Designing a minibinder against L-rhamnose mutarotase

The target is L-rhamnose mutarotase from Pedobacter, an enzyme that interconverts the alpha and beta forms of the sugar rhamnose.

Target sequence: MERLAFKMTLLPGCAVAYKKRHEQIWPEISSLLKKTGVTDYSIYLDGQTDTLFATMKIADRRMLDALAGEKVMRQWWVYMSDIVLSNADGVPVLTDLTELFHLP

The site consists largely of two loop segments, Leu11 to Cys14 and Asp82 to Ala88, bordered by helix residues such as Arg21, Val78 and Tyr79. The binder has 79 residues and faces this site with its first and third helices.

Starting binder sequence: MSIEALFAKVTGIVDKIHAAERNNFKGQEGLLKELEDALKELKRAVDASGSPDDRRHYDQLVRVLERKERLYEEFLASQ

Computed backbone of the complex, before any changes:
Amino acid sequence: MERLAFKMTLLPGCAVAYKKRHEQIWPEISSLLKKTGVTDYSIYLDGQTDTLFATMKIADRRMLDALAGEKVMRQWWVYMSDIVLSNADGVPVLTDLTELFHLP
Amino acid sequence: MSIEALFAKVTGIVDKIHAAERNNFKGQEGLLKELEDALKELKRAVDASGSPDDRRHYDQLVRVLERKERLYEEFLASQ
Repeated sequence: MERLAFKMTLLPGCAVAYKKRHEQIWPEISSLLKKTGVTDYSIYLDGQTDTLFATMKIADRRMLDALAGEKVMRQWWVYMSDIVLSNADGVPVLTDLTELFHLP
Repeated sequence: MSIEALFAKVTGIVDKIHAAERNNFKGQEGLLKELEDALKELKRAVDASGSPDDRRHYDQLVRVLERKERLYEEFLASQ
């Protein structure tokens, strides 16, 4: 089980929309994440910088590549691309974070 | 209107477009026009600000409009 952390950027003024869309997460997306082995998935906002910080656990980080190939996952990313900084194909710009400390 | 409020206005219209997509694209042509007009207003503010980040965000939203237009065109072709 690997612990992952990464950051993303919200577009200006989009925090409320971001939260609401995740509160109404598509059942297909939540099922896909669970099937992929994602657990303990949390997203935090630094409202001063519009930086989103995400943490999760996954059995094998290579399964994230399989997730990126799923049509419904790509549809979710495109659906979010009006409020999250994204690449031209609609995939969010992600920056991996390095774990410096973990207290079990 | 602040540039932040103009970005939020665009997102509000996109939310309505998403709802219309789930309701057989009812009213979609009018919503796409609203989005286009809001983007024109946002573009003027982005050009005046000169911020590279604002320009990057605006360009991304133009791509959102283009995707929504293509999806509606595909819907119309399937009718």

Every structure and binding outcome here comes from computer prediction, not from measurement. All mutations are in the binder, and each variant is made from and compared with the current lead, initially the starting design.

1. Problem: What happens when histidine 18 goes to arginine in helix 1 and valine 64 to proline in helix 3? Solution: The variant is expected to be a much weaker binder, and no reliable complex emerges. In the lead, His18 rests against the target's Tyr79, and Val64 against its Asp82. Proline lacks the backbone NH that a helix needs, making it a plausible culprit, though the mutations are not separated.

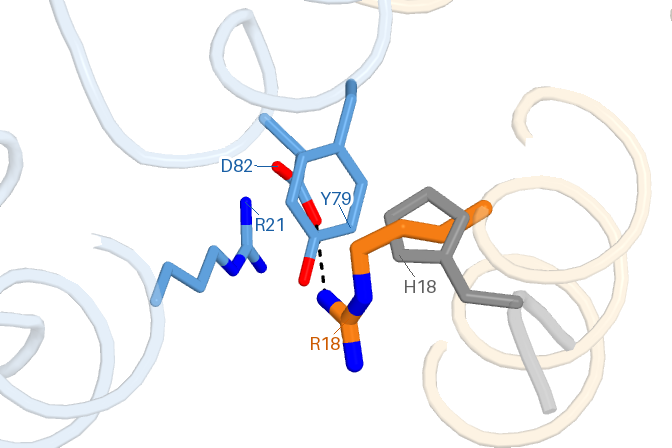
Histidine 18 to arginine near the target's Arg21, Tyr79 and Asp82, with the old side chain gray, the new one orange and target residues blue. Dashes in these pictures mark polar contacts in a single prediction; the text counts only contacts that most of the models share.

2. Problem: How does the binder fare with phenylalanine 7 to tryptophan in helix 1 and glutamine 60 to aspartate in helix 3? Solution: Much weaker binding is expected, with no dependable placement. Phe7 normally lies against the target's Pro12, while Gln60 hydrogen-bonds to the target backbone at Ser81, Val84 and Ser86. Aspartate is shorter and cannot donate hydrogen bonds, and tryptophan may be too bulky.

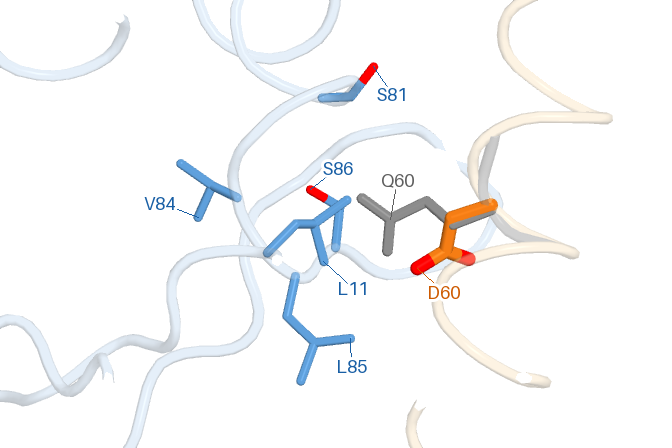
Glutamine 60 to aspartate, laid onto the earlier design's pose, with the target's Ser81, Val84 and Ser86.

3. Problem: What follows from phenylalanine 7 to alanine and valine 14 to alanine, both in helix 1? Solution: This is expected to be a far weaker binder, and its position is uncertain. Phe7 and Val14 cover the target's Pro12 and Asp82, respectively. Trimming both to methyl groups probably removes too much contact surface.

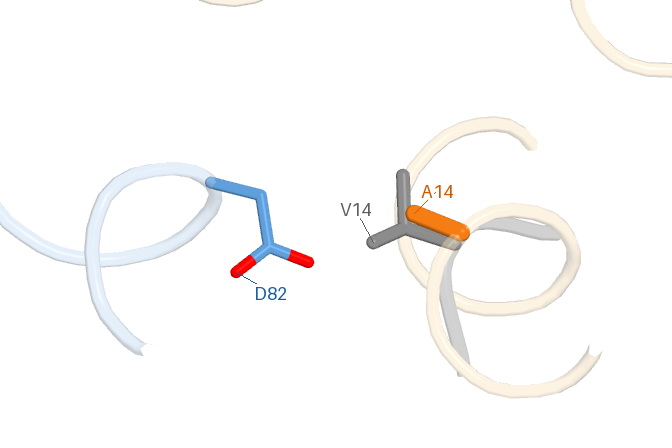
Valine 14 to alanine beside the target's Asp82.

4. Problem: Do alanine 8 to asparagine and aspartate 15 to tyrosine, in helix 1, help or hurt? Solution: They hurt, with far weaker binding expected and no trustworthy pose. Ala8 only grazes the target's Gly13, but Asp15 forms a salt bridge with its Arg21. Neutral tyrosine cannot supply that charge pairing, which may explain the decline.

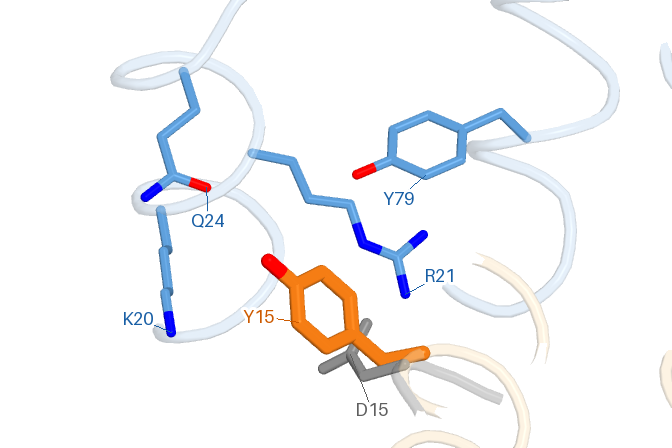
Aspartate 15 to tyrosine, laid onto the earlier design's pose, near the target's Arg21 and Tyr79.

5. Problem: What does leucine 61 to methionine do in helix 3? Solution: It is expected to make a weaker binder. Leu61 touches the target's Leu11 and Asp82, whereas Met61 keeps only Asp82. The binder's Phe7 and Thr11 also lose the target's Pro12 and Ile83. Both side chains are hydrophobic, so leucine's branched shape seems to matter.

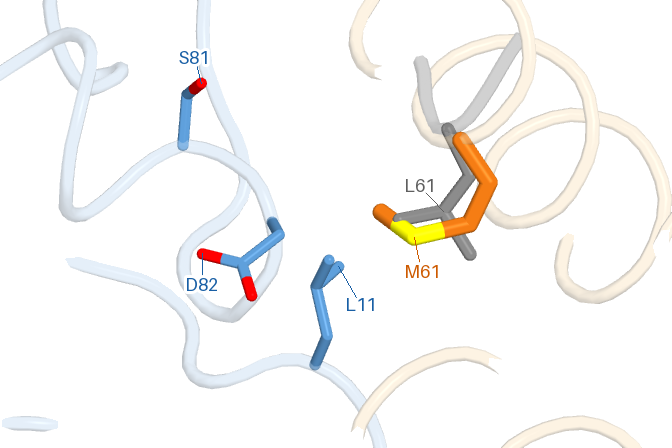
Leucine 61 to methionine with the target's Leu11, Ser81 and Asp82.

6. Problem: What comes of threonine 11 to glutamate in helix 1 with glutamine 60 to tyrosine in helix 3? Solution: A much weaker binder is expected, without a credible complex. Thr11 sits against the target's hydrophobic Ile83, an unpromising neighbour for a charge. Tyrosine is also unlikely to reproduce the hydrogen bonds from Gln60 to the target backbone.

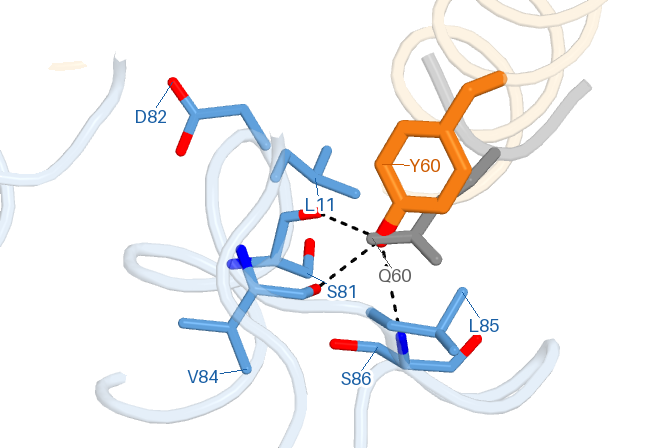
Glutamine 60 to tyrosine among the target's Ser81, Val84, Leu85 and Ser86.

7. Problem: How does valine 14 to tryptophan, in helix 1, affect binding? Solution: The variant is expected to bind far more weakly. Val14 simply touches the target's Asp82, while Trp14 also touches its Tyr79 and hydrogen-bonds to Asp82 and the Tyr79 backbone. However, the binder's Thr11 loses the target's Ile83. The large ring may shift helix 1, a reminder that added contacts need not improve the fit.

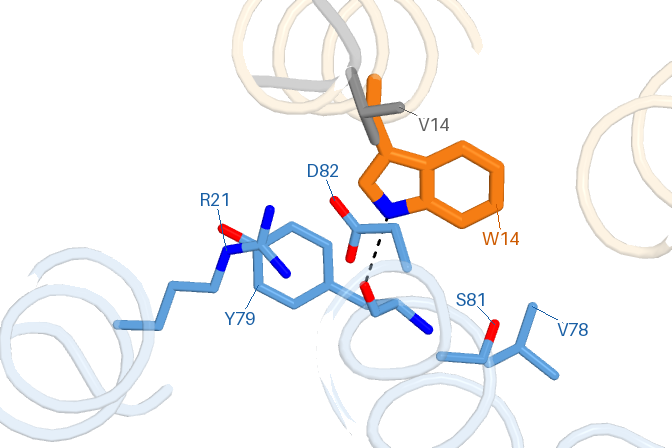
Valine 14 to tryptophan near the target's Tyr79 and Asp82.

8. Problem: What is the effect of histidine 18 to serine in helix 1? Solution: On its own, it is expected to give a much weaker binder, with no settled pose. Serine is probably too short to replace the contact between His18 and the ring of the target's Tyr79.

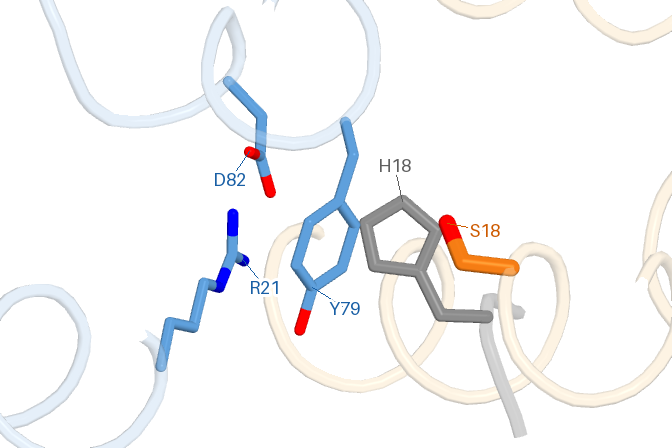
Histidine 18 to serine with the target's Arg21, Tyr79 and Asp82.

9. Problem: Where do arginine 63 to leucine and valine 64 to leucine, in helix 3, take the design? Solution: They yield what is expected to be a far weaker binder. Leu63 only brushes the target's Ala88, which Arg63 rests on, while Leu64 keeps the target's Asp82 and adds its Val78. Other contacts appear, including the binder's His18 with the target's Trp26, but the binder's Phe7 and Thr11 lose the target's Pro12 and Ile83. This suggests a shift into a poorer seating.

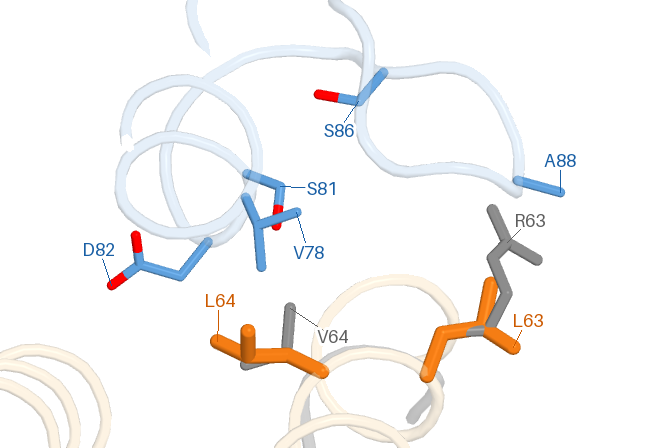
Valine 64 to leucine and arginine 63 to leucine near the target's Val78, Asp82 and Ala88.

10. Problem: What about histidine 18 to arginine in helix 1, now with histidine 57 to methionine in helix 3? Solution: Weaker binding is expected. Met57 retains the contacts of His57 with the target's Leu11 and Pro12. Arg18 keeps the target's Tyr79, hydrogen-bonds to its backbone and forms a salt bridge with Asp82, but also approaches the positive Arg21, whose repulsion may offset those gains. The binder's Arg67 meanwhile trades its hydrogen bond to the target's Ala88 for contact with Val78.

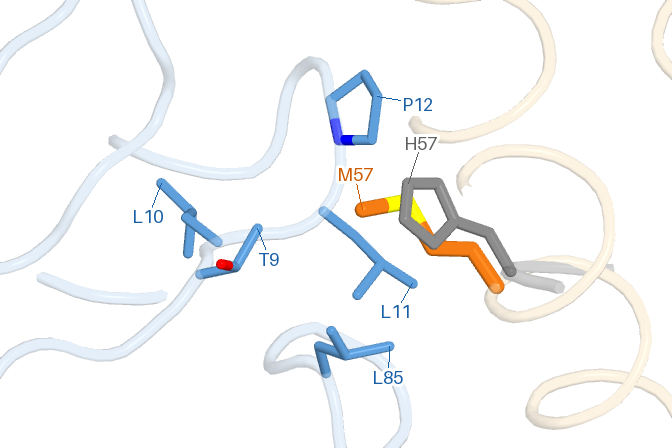
Histidine 57 to methionine beside the target's Leu11 and Pro12.

11. Problem: How does helix 3 respond to leucine 61 to phenylalanine? Solution: The result is expected to be a much weaker binder, which cannot be placed reliably. A rigid, flat ring probably fits poorly where Leu61 meets the target's Leu11 and Asp82. As with methionine, being hydrophobic appears insufficient.

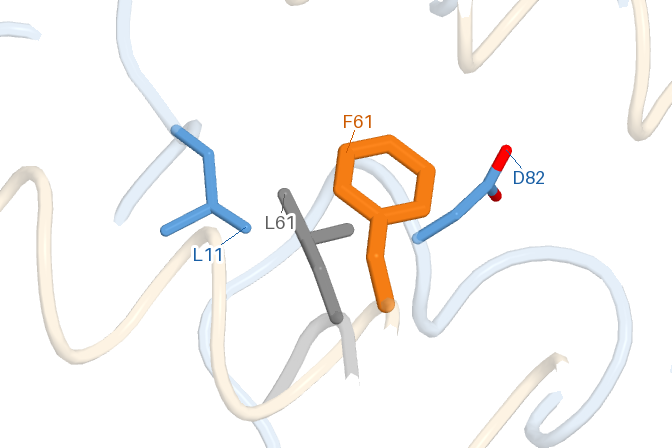
Leucine 61 to phenylalanine with the target's Leu11 and Asp82.

12. Problem: What results from threonine 11 to arginine in helix 1 and glutamine 60 to valine in helix 3? Solution: Expected binding falls sharply, and no convincing pose remains. Valine has no polar side-chain atoms to bond with the target backbone as Gln60 does, and arginine brings length and charge to Thr11's place by the target's Ile83. Either could be responsible.

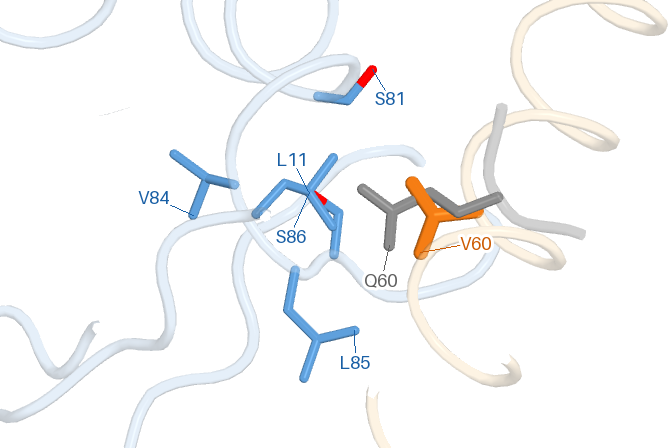
Glutamine 60 to valine near the target's Ser81, Val84 and Ser86.

13. Problem: What do phenylalanine 7 to tyrosine and valine 14 to lysine do to helix 1? Solution: The pair is expected to make a far weaker binder. Tyr7 still meets the target's Pro12, and Lys14 replaces valine's contact with the target's Asp82 by a hydrogen bond to its backbone. Yet the binder's Thr11 loses the target's Ile83, and its Asp15 loses the salt bridge to Arg21. Like tryptophan, lysine may be too large for position 14.

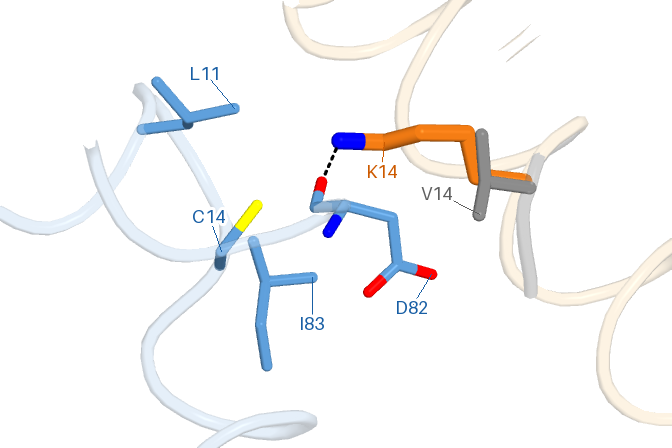
Valine 14 to lysine, with the old binder laid onto the new pose, near the target's Asp82 and Ile83.

14. Problem: What is the effect of isoleucine 13 to valine in helix 1 with leucine 71 to glutamate in helix 3? Solution: This variant is expected to be a stronger binder and becomes the current lead, carrying both mutations forward. Neither position touches the target steadily, before or after. The binder's Arg63 and Arg67 leave the target's Ala88, and Arg67 instead touches its Val78 and hydrogen-bonds to Ser81. The benefit may be indirect, but the contacts do not settle its cause.

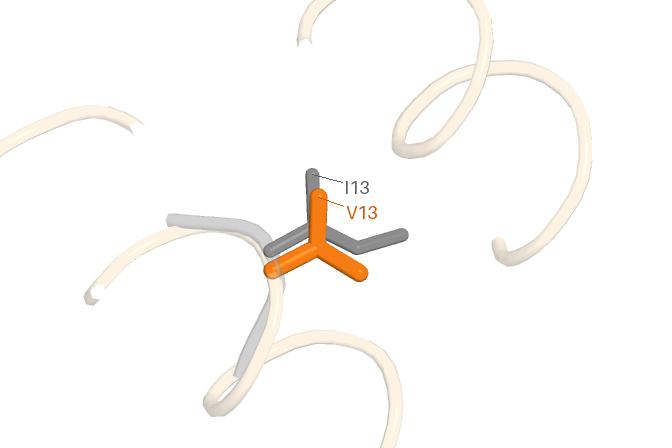
Isoleucine 13 to valine, with no target residue close enough to be drawn.

15. Problem: How does the current lead take aspartate 15 to glycine in helix 1? Solution: It is expected to become a much weaker binder, with no reliable pose. Asp15 sits near the target's negative Asp82, but it also pairs with Arg21. Glycine removes that salt bridge and tends to loosen helices, costs that apparently outweigh any relief from repulsion.

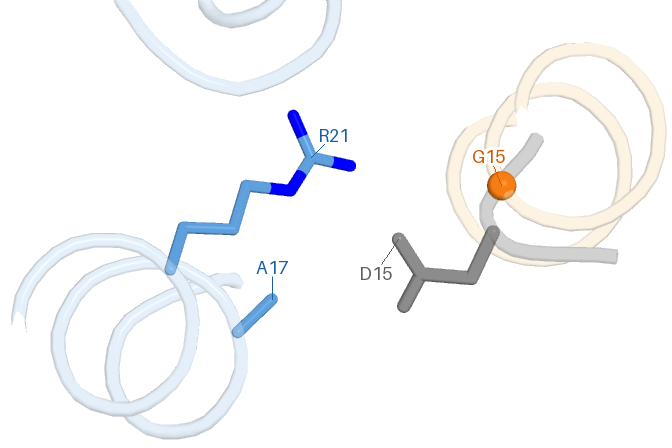
Aspartate 15 to glycine near the target's Ala17 and Arg21.

16. Problem: What happens with histidine 57 to tyrosine and leucine 61 to tyrosine in helix 3? Solution: Far weaker binding is expected. Tyr57 keeps the target's Leu11 and Pro12 and adds Thr9 and Leu85. Tyr61 keeps the target's Leu11 and Asp82 and hydrogen-bonds to the Asp82 backbone. Again, though, the binder's Thr11 loses the target's Ile83, so the larger rings may hold helix 1 away.

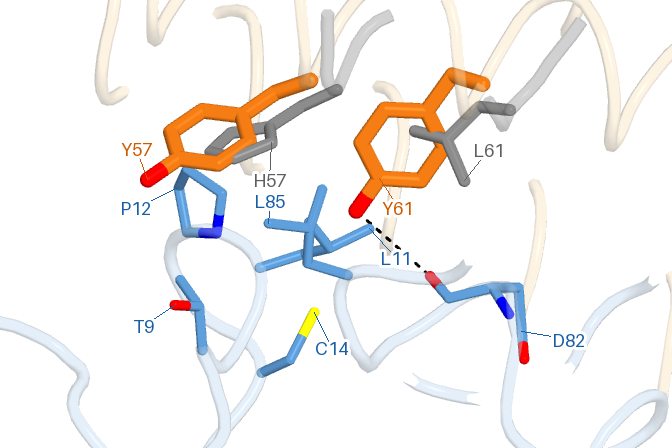
Histidine 57 to tyrosine and leucine 61 to tyrosine with the target's Thr9, Leu11, Pro12, Asp82 and Leu85.

17. Problem: Where do alanine 8 to phenylalanine and threonine 11 to asparagine, in helix 1, leave the design? Solution: It is expected to be a weaker binder. Like alanine, Phe8 only skims the target's Pro12 and Gly13. Asn11 keeps the target's Ile83 and adds a hydrogen bond to its Asp82. These contacts do not explain the decline.

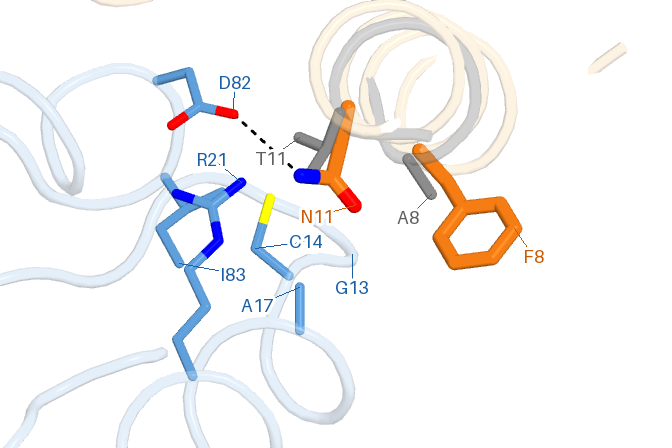
Threonine 11 to asparagine and alanine 8 to phenylalanine near the target's Gly13, Asp82 and Ile83.

18. Problem: What does glutamate 4 to arginine do near the start of helix 1? Solution: A stronger binder is expected, and this variant becomes the current lead. Glu4 hardly reaches the target's Pro12 and Gly13, whereas Arg4 lies against Pro12 and forms a salt bridge with the target's Asp50. Its long chain and positive tip seem to suit a nonpolar surface with an acid beyond it.

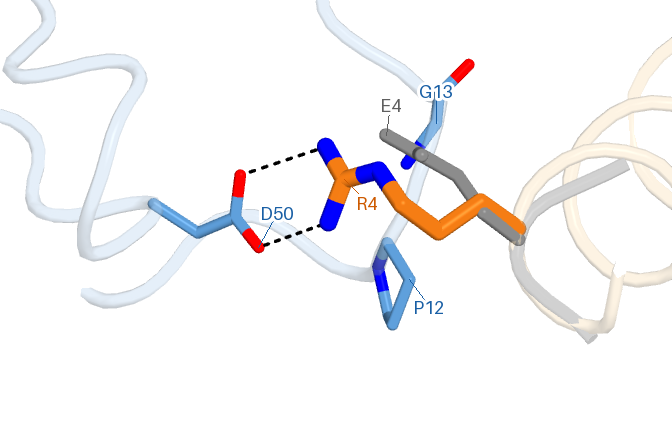
Glutamate 4 to arginine with the target's Pro12, Gly13 and Asp50.

19. Problem: With Arg4 in place, what does aspartate 15 to glycine do? Solution: Once more it is expected to give a much weaker binder. The salt bridge to the target's Arg21 disappears, and Gly15 makes no lasting contact. The binder's Ala8 and Thr11 gain contacts with the target's Gly13 and Cys14, respectively, but these apparently cannot compensate.

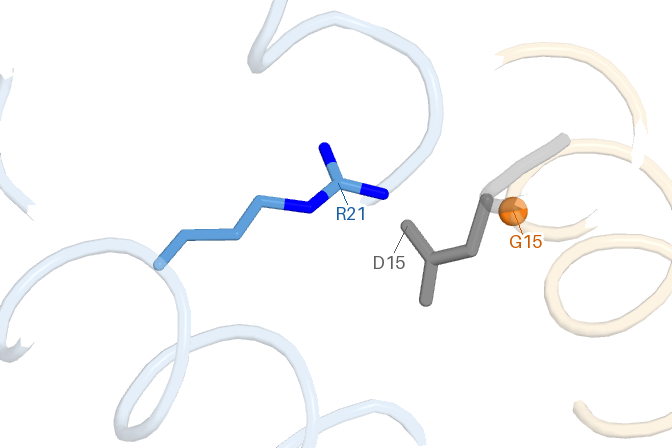
Aspartate 15 to glycine beside the target's Arg21.

The best design overall is variant 18, which carries glutamate 4 to arginine, isoleucine 13 to valine and leucine 71 to glutamate. It is expected to be a far stronger binder than the starting design, and its interface is predicted with confidence.

Final binder sequence: MSIRALFAKVTGVVDKIHAAERNNFKGQEGLLKELEDALKELKRAVDASGSPDDRRHYDQLVRVLERKEREYEEFLASQ

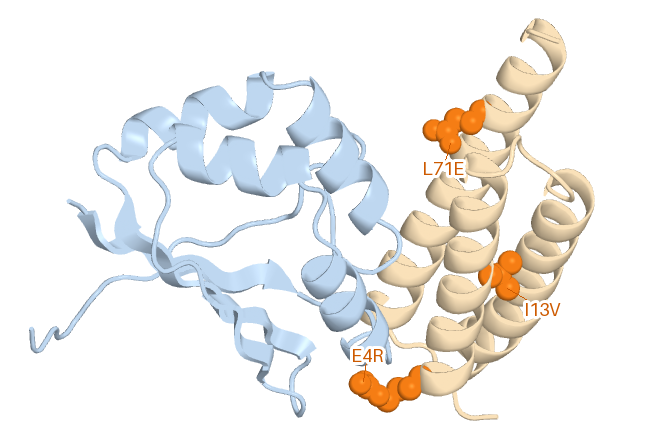
The whole final complex, with the target pale blue, the binder pale orange and the side chains that differ from the start as orange spheres.

What does this target want from a binder? On helix 1, the predictions favor a long positive side chain at position 4 for the target's Asp50 and an acid at 15 for its Arg21. They also favor keeping the binder's Phe7 against the target's Pro12, compact Thr11 and Val14 against its Ile83 and Asp82, and the His18 ring against its Tyr79.

On helix 3, they favor branched Leu61 against the target's Leu11 and Asp82, and the Gln60 amide facing the target backbone at Ser81, Val84 and Ser86, although Gln60 is never mutated alone. The binder's Arg56, His57, Val64 and Arg67 complete this face, meeting the target's Leu85, Pro12, Asp82 and Val78, respectively. Away from the interface, Val13 and Glu71 are favored as a pair.

The predictions argue against bulky side chains at binder positions 14 and 61, against stripping down 15 or 18, and probably against proline within a helix. New contacts deserve suspicion when they come with the loss of the binder's hold on the target's Pro12, Ile83 or Arg21.